# Designing a minibinder for sarcosine oxidase subunit gamma

The target is the gamma subunit of sarcosine oxidase from Alphaproteobacteria.

Target sequence: MATSKKSLNKQIIRRSFDISVERAARLASFSIAPPFEFNSEIADRAEKLAHDDLIVFAISARRLFDATGLTALSRSSRVIELRPQMNQWHLALEHRKEIPLRDILNMVVHSDLLEIATHELHVLTLAGLHVPSDVSIRQIAEGDFRRTPPILLLRSDKMAFRFIRLSQMIDCFGNCLDEIVGRCSDMGIELEVSSDNEWPVV

The site spans several strands and loops, mixing basic, aromatic and aliphatic side chains. An 84-residue minibinder meets it with two helices.

Starting design: MSKDEKYDYEYYREQLEIFQKMFKELEEKEPNNKELYSYLYGPVDYVTEDMAYSVPELAKNFPEAKKIFEELQELKKKIEKRLQ

Computed backbone of the complex, before any changes:
């Protein structure tokens, strides 16, 4: 029946919004304060949980953009990609270009290999980029473990690894939320949003 | 879309030029330093693999992309010989 199908679509949108925002909030918390100071078993499990949250986020966010008719927004909202750059014998990940948020969400869902890395040397090693100890790449005396804000390592096919800073992806999605909320309001869908005035409800 | 292709083309071109300069420097100053050849090999292999998936489309607007890709492949082989 037309009414029940319209109600089901509204329920799908509401659920996708709630899941997407919830998982984004958990990923944002992880991105700011990965639990490096805890026992390694706790820290490793936190990274695994963030990995699971990332997958669920990507699935629900794609559904949300599509169901609200905002697929184009997900393509025009762009995130800075990191790429390996060699300069004068120094290898680093640098901010080089922007890619659509939609492409990142697609890569998370369809990736052959997906990792969240929080150690500088681990990021390069996972990508197969050898870092010799006597080159002008900084090393930390405590076992080569330099903390870095979390980086997504994505390989969606046989392509080389793609590198996205987790916090920038989450921020990009957050910047889409006003338009998503406005579209849902136009569709007559009530969302569970913040009760203060930081999120417009009228 | 063509903006992303221009960025990719410039990235590959610039990295190739840097890699070739580094390899030449190794051959002149450190011809038997396998650790430095290995350090260069990783980025060369990465950029070559990354470019392999984009070359057919990239070459439509940037014809020199085919030459850049071939030169990356050649450099990779030269480094592999030095690592043996």
């Amino acid at each position: 029946m037309a009414t029940s199908k319209k109600s089901l679509n509204k329920q799908i949108i509401r659920r996708s919004f709630d899941i997407s925002v919830e998982r984004a909030a958990r990923l944002a918390s992880f991105s700011i304060a990965p639990p490096f100071e805890f026992n390694s078993e706790i820290a490793d499990r936190a990274e695994k949980l963030a990995h699971d949250d990332l997958i669920v986020f990507a699935i629900s966010a794609r559904r949300l953009f599509d169901a609200t008719g905002l697929t184009a927004l997900s393509r025009s909202s762009r995130v800075i990609e990191l790429r390996p750059q060699m300069n004068q014998w120094h290898l680093a990940l640098e901010h080089r270009k922007e890619i659509p948020l939609r492409d990142i969400l697609n890569m998370v869902v369809h990736s052959d290999l997906l990792e969240i890395a929080t150690h500088e040397l681990h990021v390069l090693t996972l990508a197969g980029l050898h870092v010799p100890s006597d080159v002008s790449i900084r090393q930390i005396a405590e076992g080569d473990f330099r903390r870095t804000p979390p980086i997504l390592l994505l390989r969606s096919d046989k392509m080389a690894f793609r590198f996205i800073r987790l916090s920038q992806m989450i921020d990009c999605f957050g910047n889409c939320l006003d338009e998503i909320v406005g579209r849902c309001s136009d569709m007559g869908i009530e969302l569970e949003v913040s009760s203060d005035n930081e999120w417009p409800v009228v | 879309m063509s903006k992303d292709e221009k960025y990719d083309y410039e990235y590959y071109r610039e990295q190739l030029e840097i890699f070739q300069k580094m390899f030449k420097e190794l051959e002149e100053k450190e011809p038997n330093n396998k650790e430095l050849y290995s350090y260069l090999y990783g980025p060369v292999d990465y950029v070559t693999e990354d470019m392999a998936y984009s070359v057919p489309e990239l070459a439509k607007n940037f014809p020199e992309a085919k030459k850049i890709f071939e030169e990356l492949q050649e450099l990779k082989k030269k480094i592999e010989k030095r690592l043996q």

All structures and binding changes here are computed, and none is confirmed by measurement. Each trial modifies the best design so far and is compared with it. Residues are the binder's unless marked as the target's.

## Aromatic residues of the second helix

What does tryptophan in place of Tyr46 do? Predicted binding is improved, and the substitution is carried forward. The new ring keeps tyrosine's packing against target Pro84, Ala160, Phe161 and Phe163, and its hydrogen bond to that Phe161 backbone. It trades target Leu129 for Arg83, and the broader ring probably covers this largely nonpolar patch better.

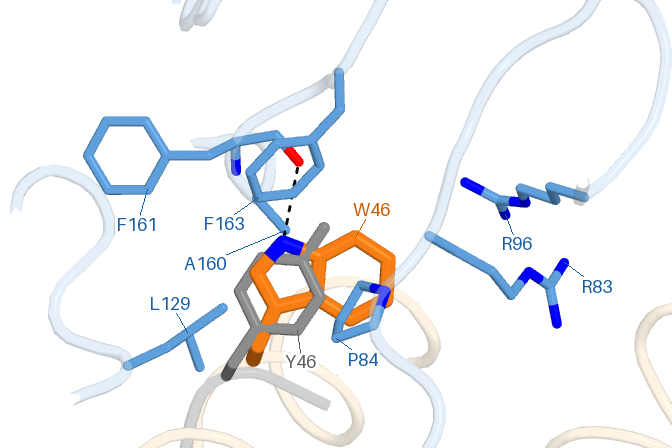
Tryptophan in place of Tyr46 near target Arg83, Pro84 and Phe161, with the old side chain gray, the new one orange and target residues blue. Dashes in these pictures mark polar contacts in a single prediction; the description keeps to bonds found in a majority of the models.

How does histidine in place of Tyr39 fare? It is predicted to bind worse. Histidine still touches target Trp89, Val131 and Pro132, but loses tyrosine's packing against target Met86 and Leu91 and its backbone hydrogen bonds. In this setting, the smaller ring seems to reach less far.

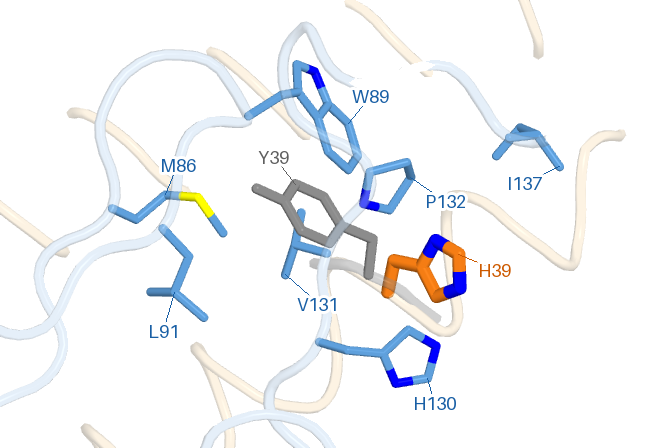
Histidine in place of Tyr39, among target Met86, Trp89 and Leu91.

## The first helix and nearby positions

What follows from glutamate in place of Tyr11, serine in place of Asn33 and lysine in place of Asp50? Predicted affinity is far lower, and no reliable binding arrangement emerges. The ring that lay against target Arg83 is gone, and Lys50 brings positive charge toward a basic region. Either could contribute; loop residue Asn33 had no lasting contact.

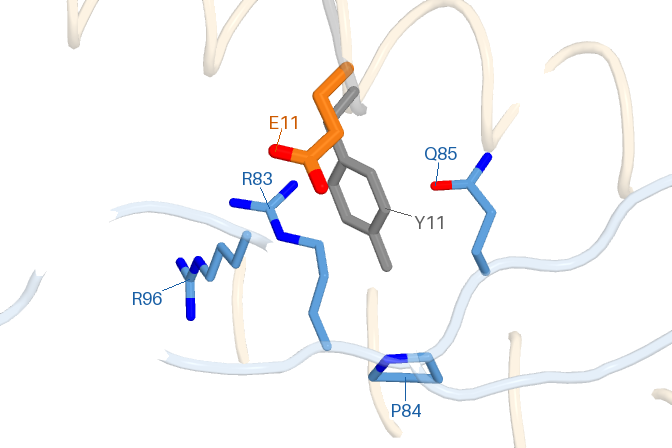
Glutamate in place of Tyr11, overlaid on the earlier pose beside target Arg83 and Pro84.

What about lysine in place of Ser38, on the second helix? Predicted binding is essentially unchanged, so serine stays. Lysine rests against target His130, which serine only grazes, but the added contact brings no evident gain.

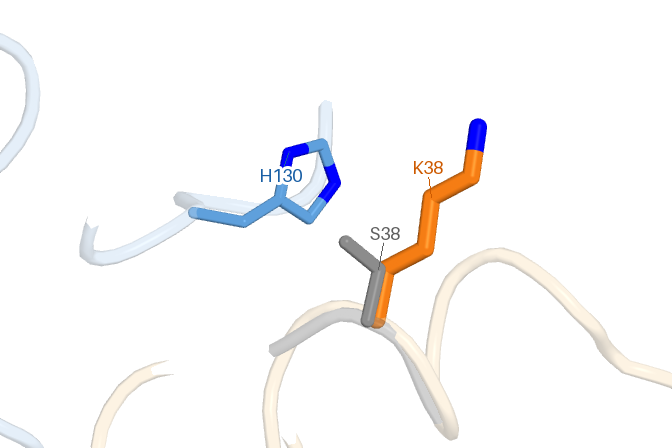
Lysine in place of Ser38, beside target His130.

What happens with methionine in place of Tyr11? The calculation strongly disfavors it. Methionine lies against target Arg83 and Arg96 but cannot supply tyrosine's hydrogen bond to the target's Pro84 backbone. Asp8 also loses its salt bridge to target Arg83, suggesting that tyrosine helps organize its neighbors.

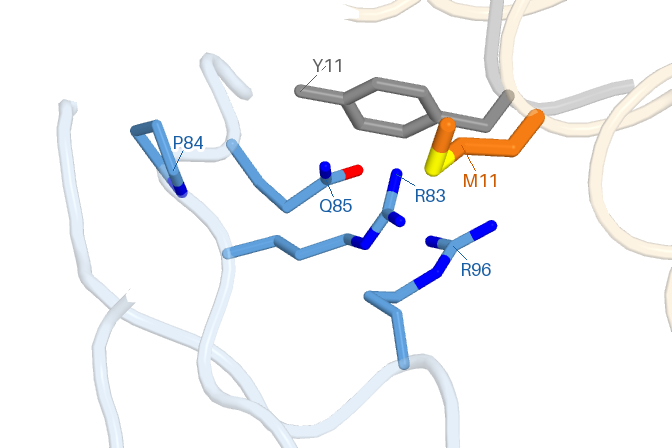
Methionine in place of Tyr11, near target Arg83, Pro84 and Arg96.

How do phenylalanine in place of Tyr7 and glutamate in place of Met22 compare? The pair performs about the same in silico and is not kept. Phe7 gives up contact with target Lys97 and a hydrogen bond to the target's Arg96 backbone. Glu22 preserves methionine's packing and adds backbone hydrogen bonds to target Gln88 and Trp89, so losses and gains may cancel.

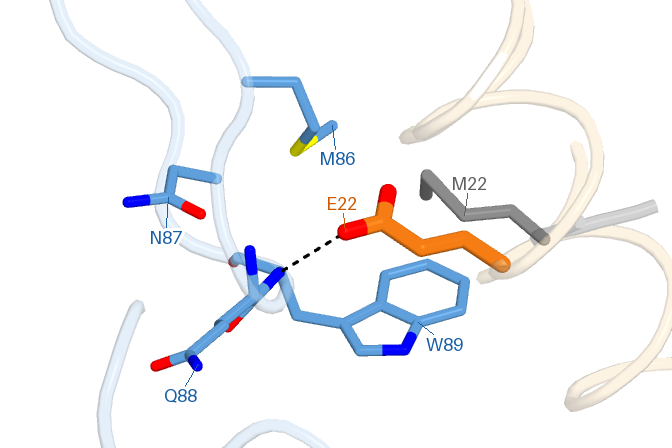
Glutamate in place of Met22, near target Met86, Gln88 and Trp89.

What is the effect of leucine in place of Gln15? Predicted binding is reduced. Glutamine lies along target Gln85 and hydrogen-bonds to the target's Met86 backbone, whereas leucine only brushes them. An exposed backbone probably needs a polar partner here.

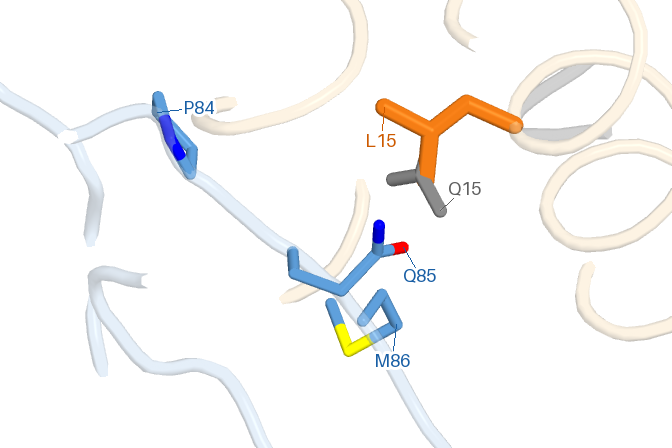
Leucine in place of Gln15, beside target Gln85 and Met86.

What comes of asparagine in place of Tyr11 with histidine in place of Leu26? The variant underperforms in silico. Like leucine, His26 touches target Trp89. Asn11 hydrogen-bonds to target Gln85 but abandons tyrosine's contacts with target Arg83 and Pro84, making it the likelier cause.

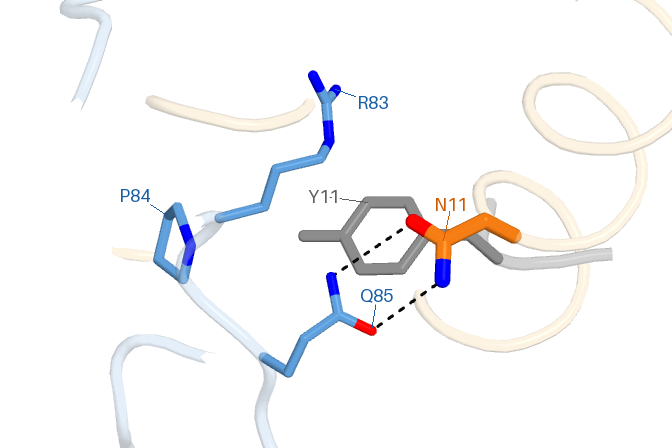
Asparagine in place of Tyr11, near target Arg83, Pro84 and Gln85.

And glutamate in place of Asp4 with tryptophan in place of Tyr11? Predicted affinity is lower. Position 4 has little contact either way. Trp11 still covers target Arg83, but its hydrogen bond goes to target Gln85 instead of Pro84, and Gln15 loses its backbone bond. Tyrosine's particular shape and hydroxyl appear to matter more than aromatic character alone.

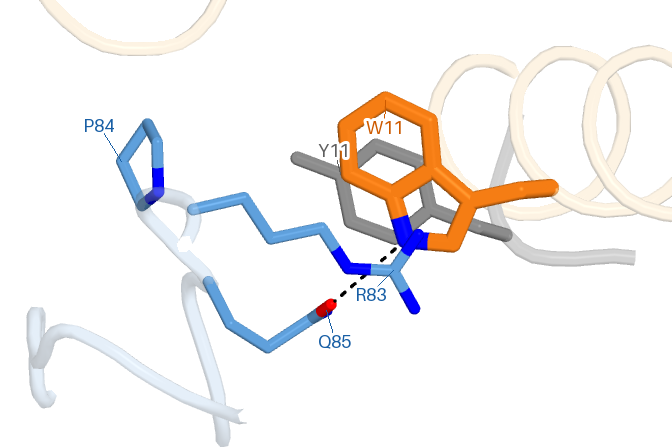
Tryptophan in place of Tyr11, near target Arg83, Pro84 and Gln85.

## The second helix and the helix pair

What do aspartate in place of Glu35, phenylalanine in place of Trp46 and aspartate in place of Glu49 do? Together they are predicted to bind worse. Asp35 loses contacts with target Pro132 and Ser133 while remaining near the like-charged target Asp134. Phe46 has no side-chain donor for the target's Phe161 backbone, and position 49 loses only a glancing contact. The missing hydrogen bonds are plausible causes.

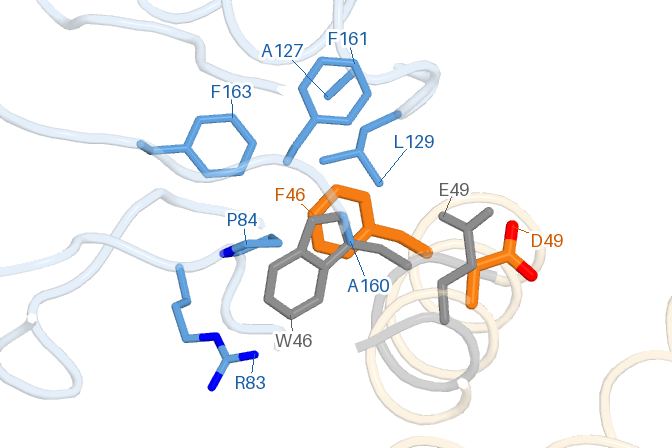
Phenylalanine in place of Trp46 and aspartate in place of Glu49, near target Ala160, Phe161 and Phe163.

What happens with phenylalanine in place of Ile18, glutamate in place of Pro43 and lysine in place of Glu49? Predicted binding is greatly reduced, and the binder has no dependable placement. Pro43 had nestled against target Met86, Leu91 and Leu129, a greasy patch where a charge would probably be costly. The extra bulk at position 18 and the charge reversal at 49 may also contribute.

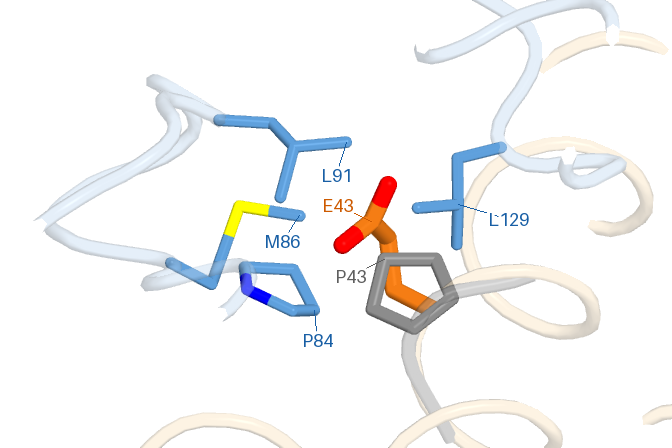
Glutamate in place of Pro43, overlaid on the earlier pose near target Met86, Leu91 and Leu129.

How do aspartate in place of Tyr7, histidine in place of Tyr39 and asparagine in place of Asp45 fare? The calculation favors them, and all three are carried forward. Asp7 and His39 touch less of the target than the tyrosines did, and position 45 remains out of contact, although Leu40 now meets target Trp89. These contacts do not explain the gain. Since His39 alone was disfavored, its effect may depend on its companions, or they may outweigh it.

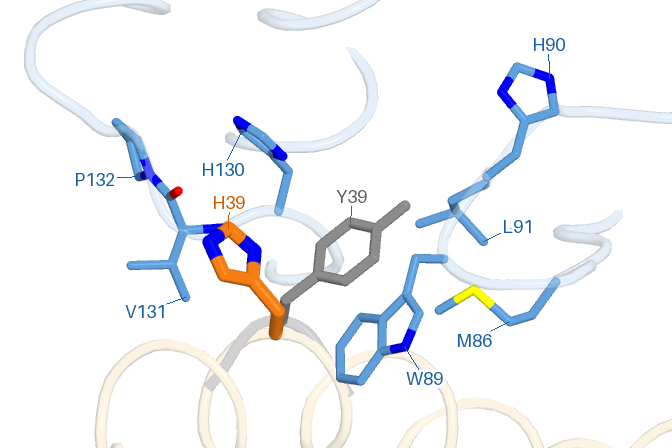
Histidine in place of Tyr39, near target Trp89 and Val131.

## The two ends of the interface

What results from proline in place of Asp8, methionine in place of Leu26 and tyrosine in place of Leu36? Predicted affinity is lower, and the binder shifts on the target. Proline, which also tends to disrupt helices, removes salt bridges to target Arg83 and Lys97. Met26 keeps contact with target Trp89, but positions 36, 39 and 40 lose it. Either end could account for the decline.

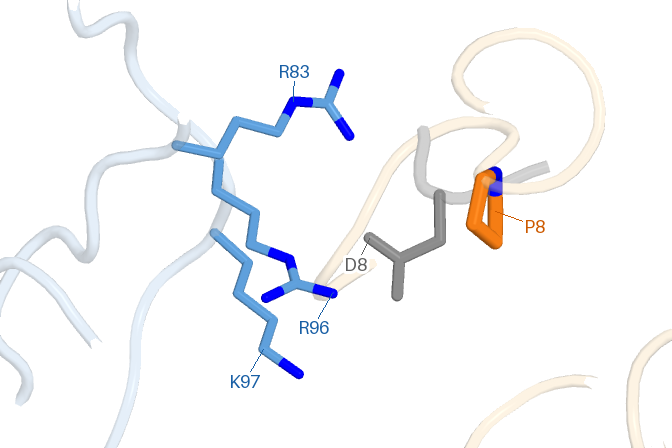
Proline in place of Asp8, near target Arg83 and Lys97.

What about asparagine in place of Ile18 with lysine in place of Ser38? This pair outperforms in silico and joins the best design so far. Asn18 exchanges packing against target Met86 for a hydrogen bond to its backbone. Lys38 meets target His130, to which Glu35 now hydrogen-bonds. Lysine alone made little difference earlier, which points to Asn18, though the surrounding design has since changed.

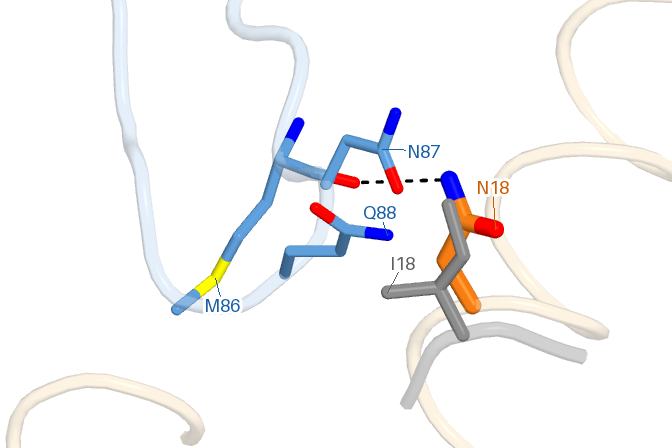
Asparagine in place of Ile18, beside target Met86, Asn87 and Gln88.

What do asparagine in place of Asp4, leucine in place of Glu14 and phenylalanine in place of Met22 do? Predicted binding is reduced. Neutral Asn4 forfeits the salt bridge to target Arg78, while position 14 loses only a faint contact. Phe22 touches the same residues as methionine, but Leu36 leaves target Trp89, perhaps through crowding. No single cause is isolated.

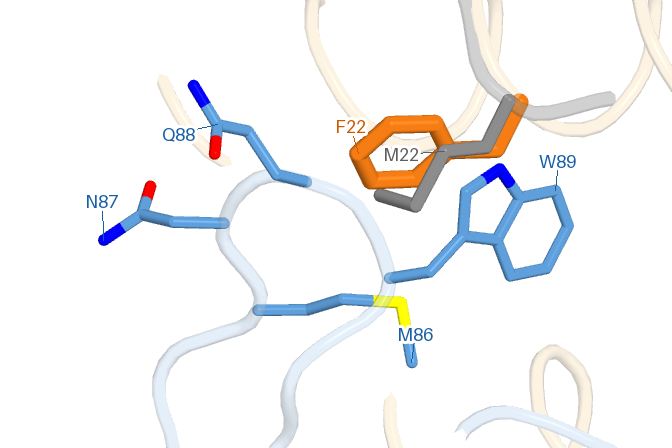
Phenylalanine in place of Met22, near target Met86, Gln88 and Trp89.

How do tryptophan in place of Asp4 and serine in place of Glu35 compare? Predicted binding is about the same, and neither is kept. Trp4 trades the salt bridge to target Arg78 for packing against target Glu98, and Ser35 drops the hydrogen bond to target His130. These peripheral interactions appear replaceable.

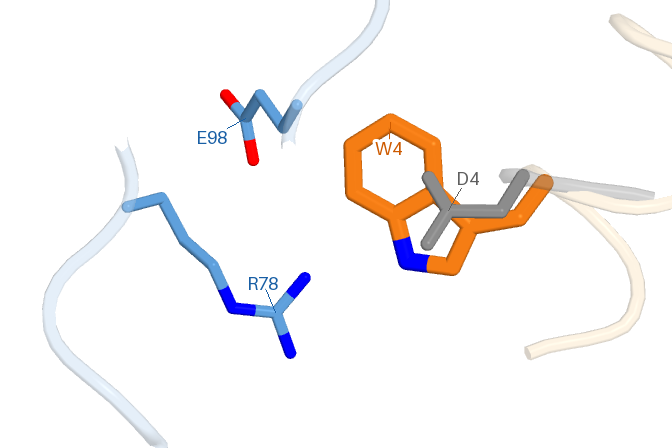
Tryptophan in place of Asp4, near target Arg78 and Glu98.

## The whole interface

The best design overall carries Asp7, Asn18, Lys38, His39, Asn45 and Trp46. It is predicted to bind far better than the starting design, with a confidently modelled interface.

Final design: MSKDEKDDYEYYREQLENFQKMFKELEEKEPNNKELYKHLYGPVNWVTEDMAYSVPELAKNFPEAKKIFEELQELKKKIEKRLQ

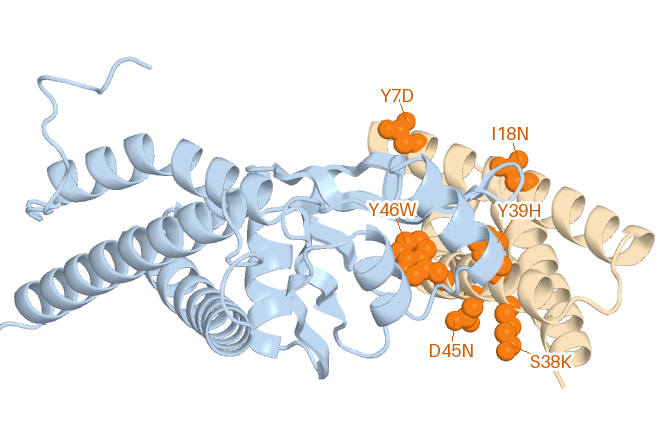
The final complex, with the target pale blue, the binder pale orange and side chains that differ from the start as orange spheres.

The predictions favor a binder that combines nonpolar packing with hydrogen bonds to the target's exposed backbone. Tyrosine at 11 serves target Pro84, glutamine at 15 and probably asparagine at 18 serve target Met86, and tryptophan at 46 serves target Phe161. Pro43 sits in the greasy patch, Met22, Leu26 and Leu36 surround target Trp89, and acidic residues at 8 and 50 complement target Arg83. Positions 4, 7 and 35 look more tolerant, while histidine at 39 is favored only in combination.

The calculations argue most clearly against replacing Tyr11 or making position 15 nonpolar. With less certainty, since these substitutions come in groups, they also discourage phenylalanine at 46, a charge at 43, lysine at 50 and proline at 8.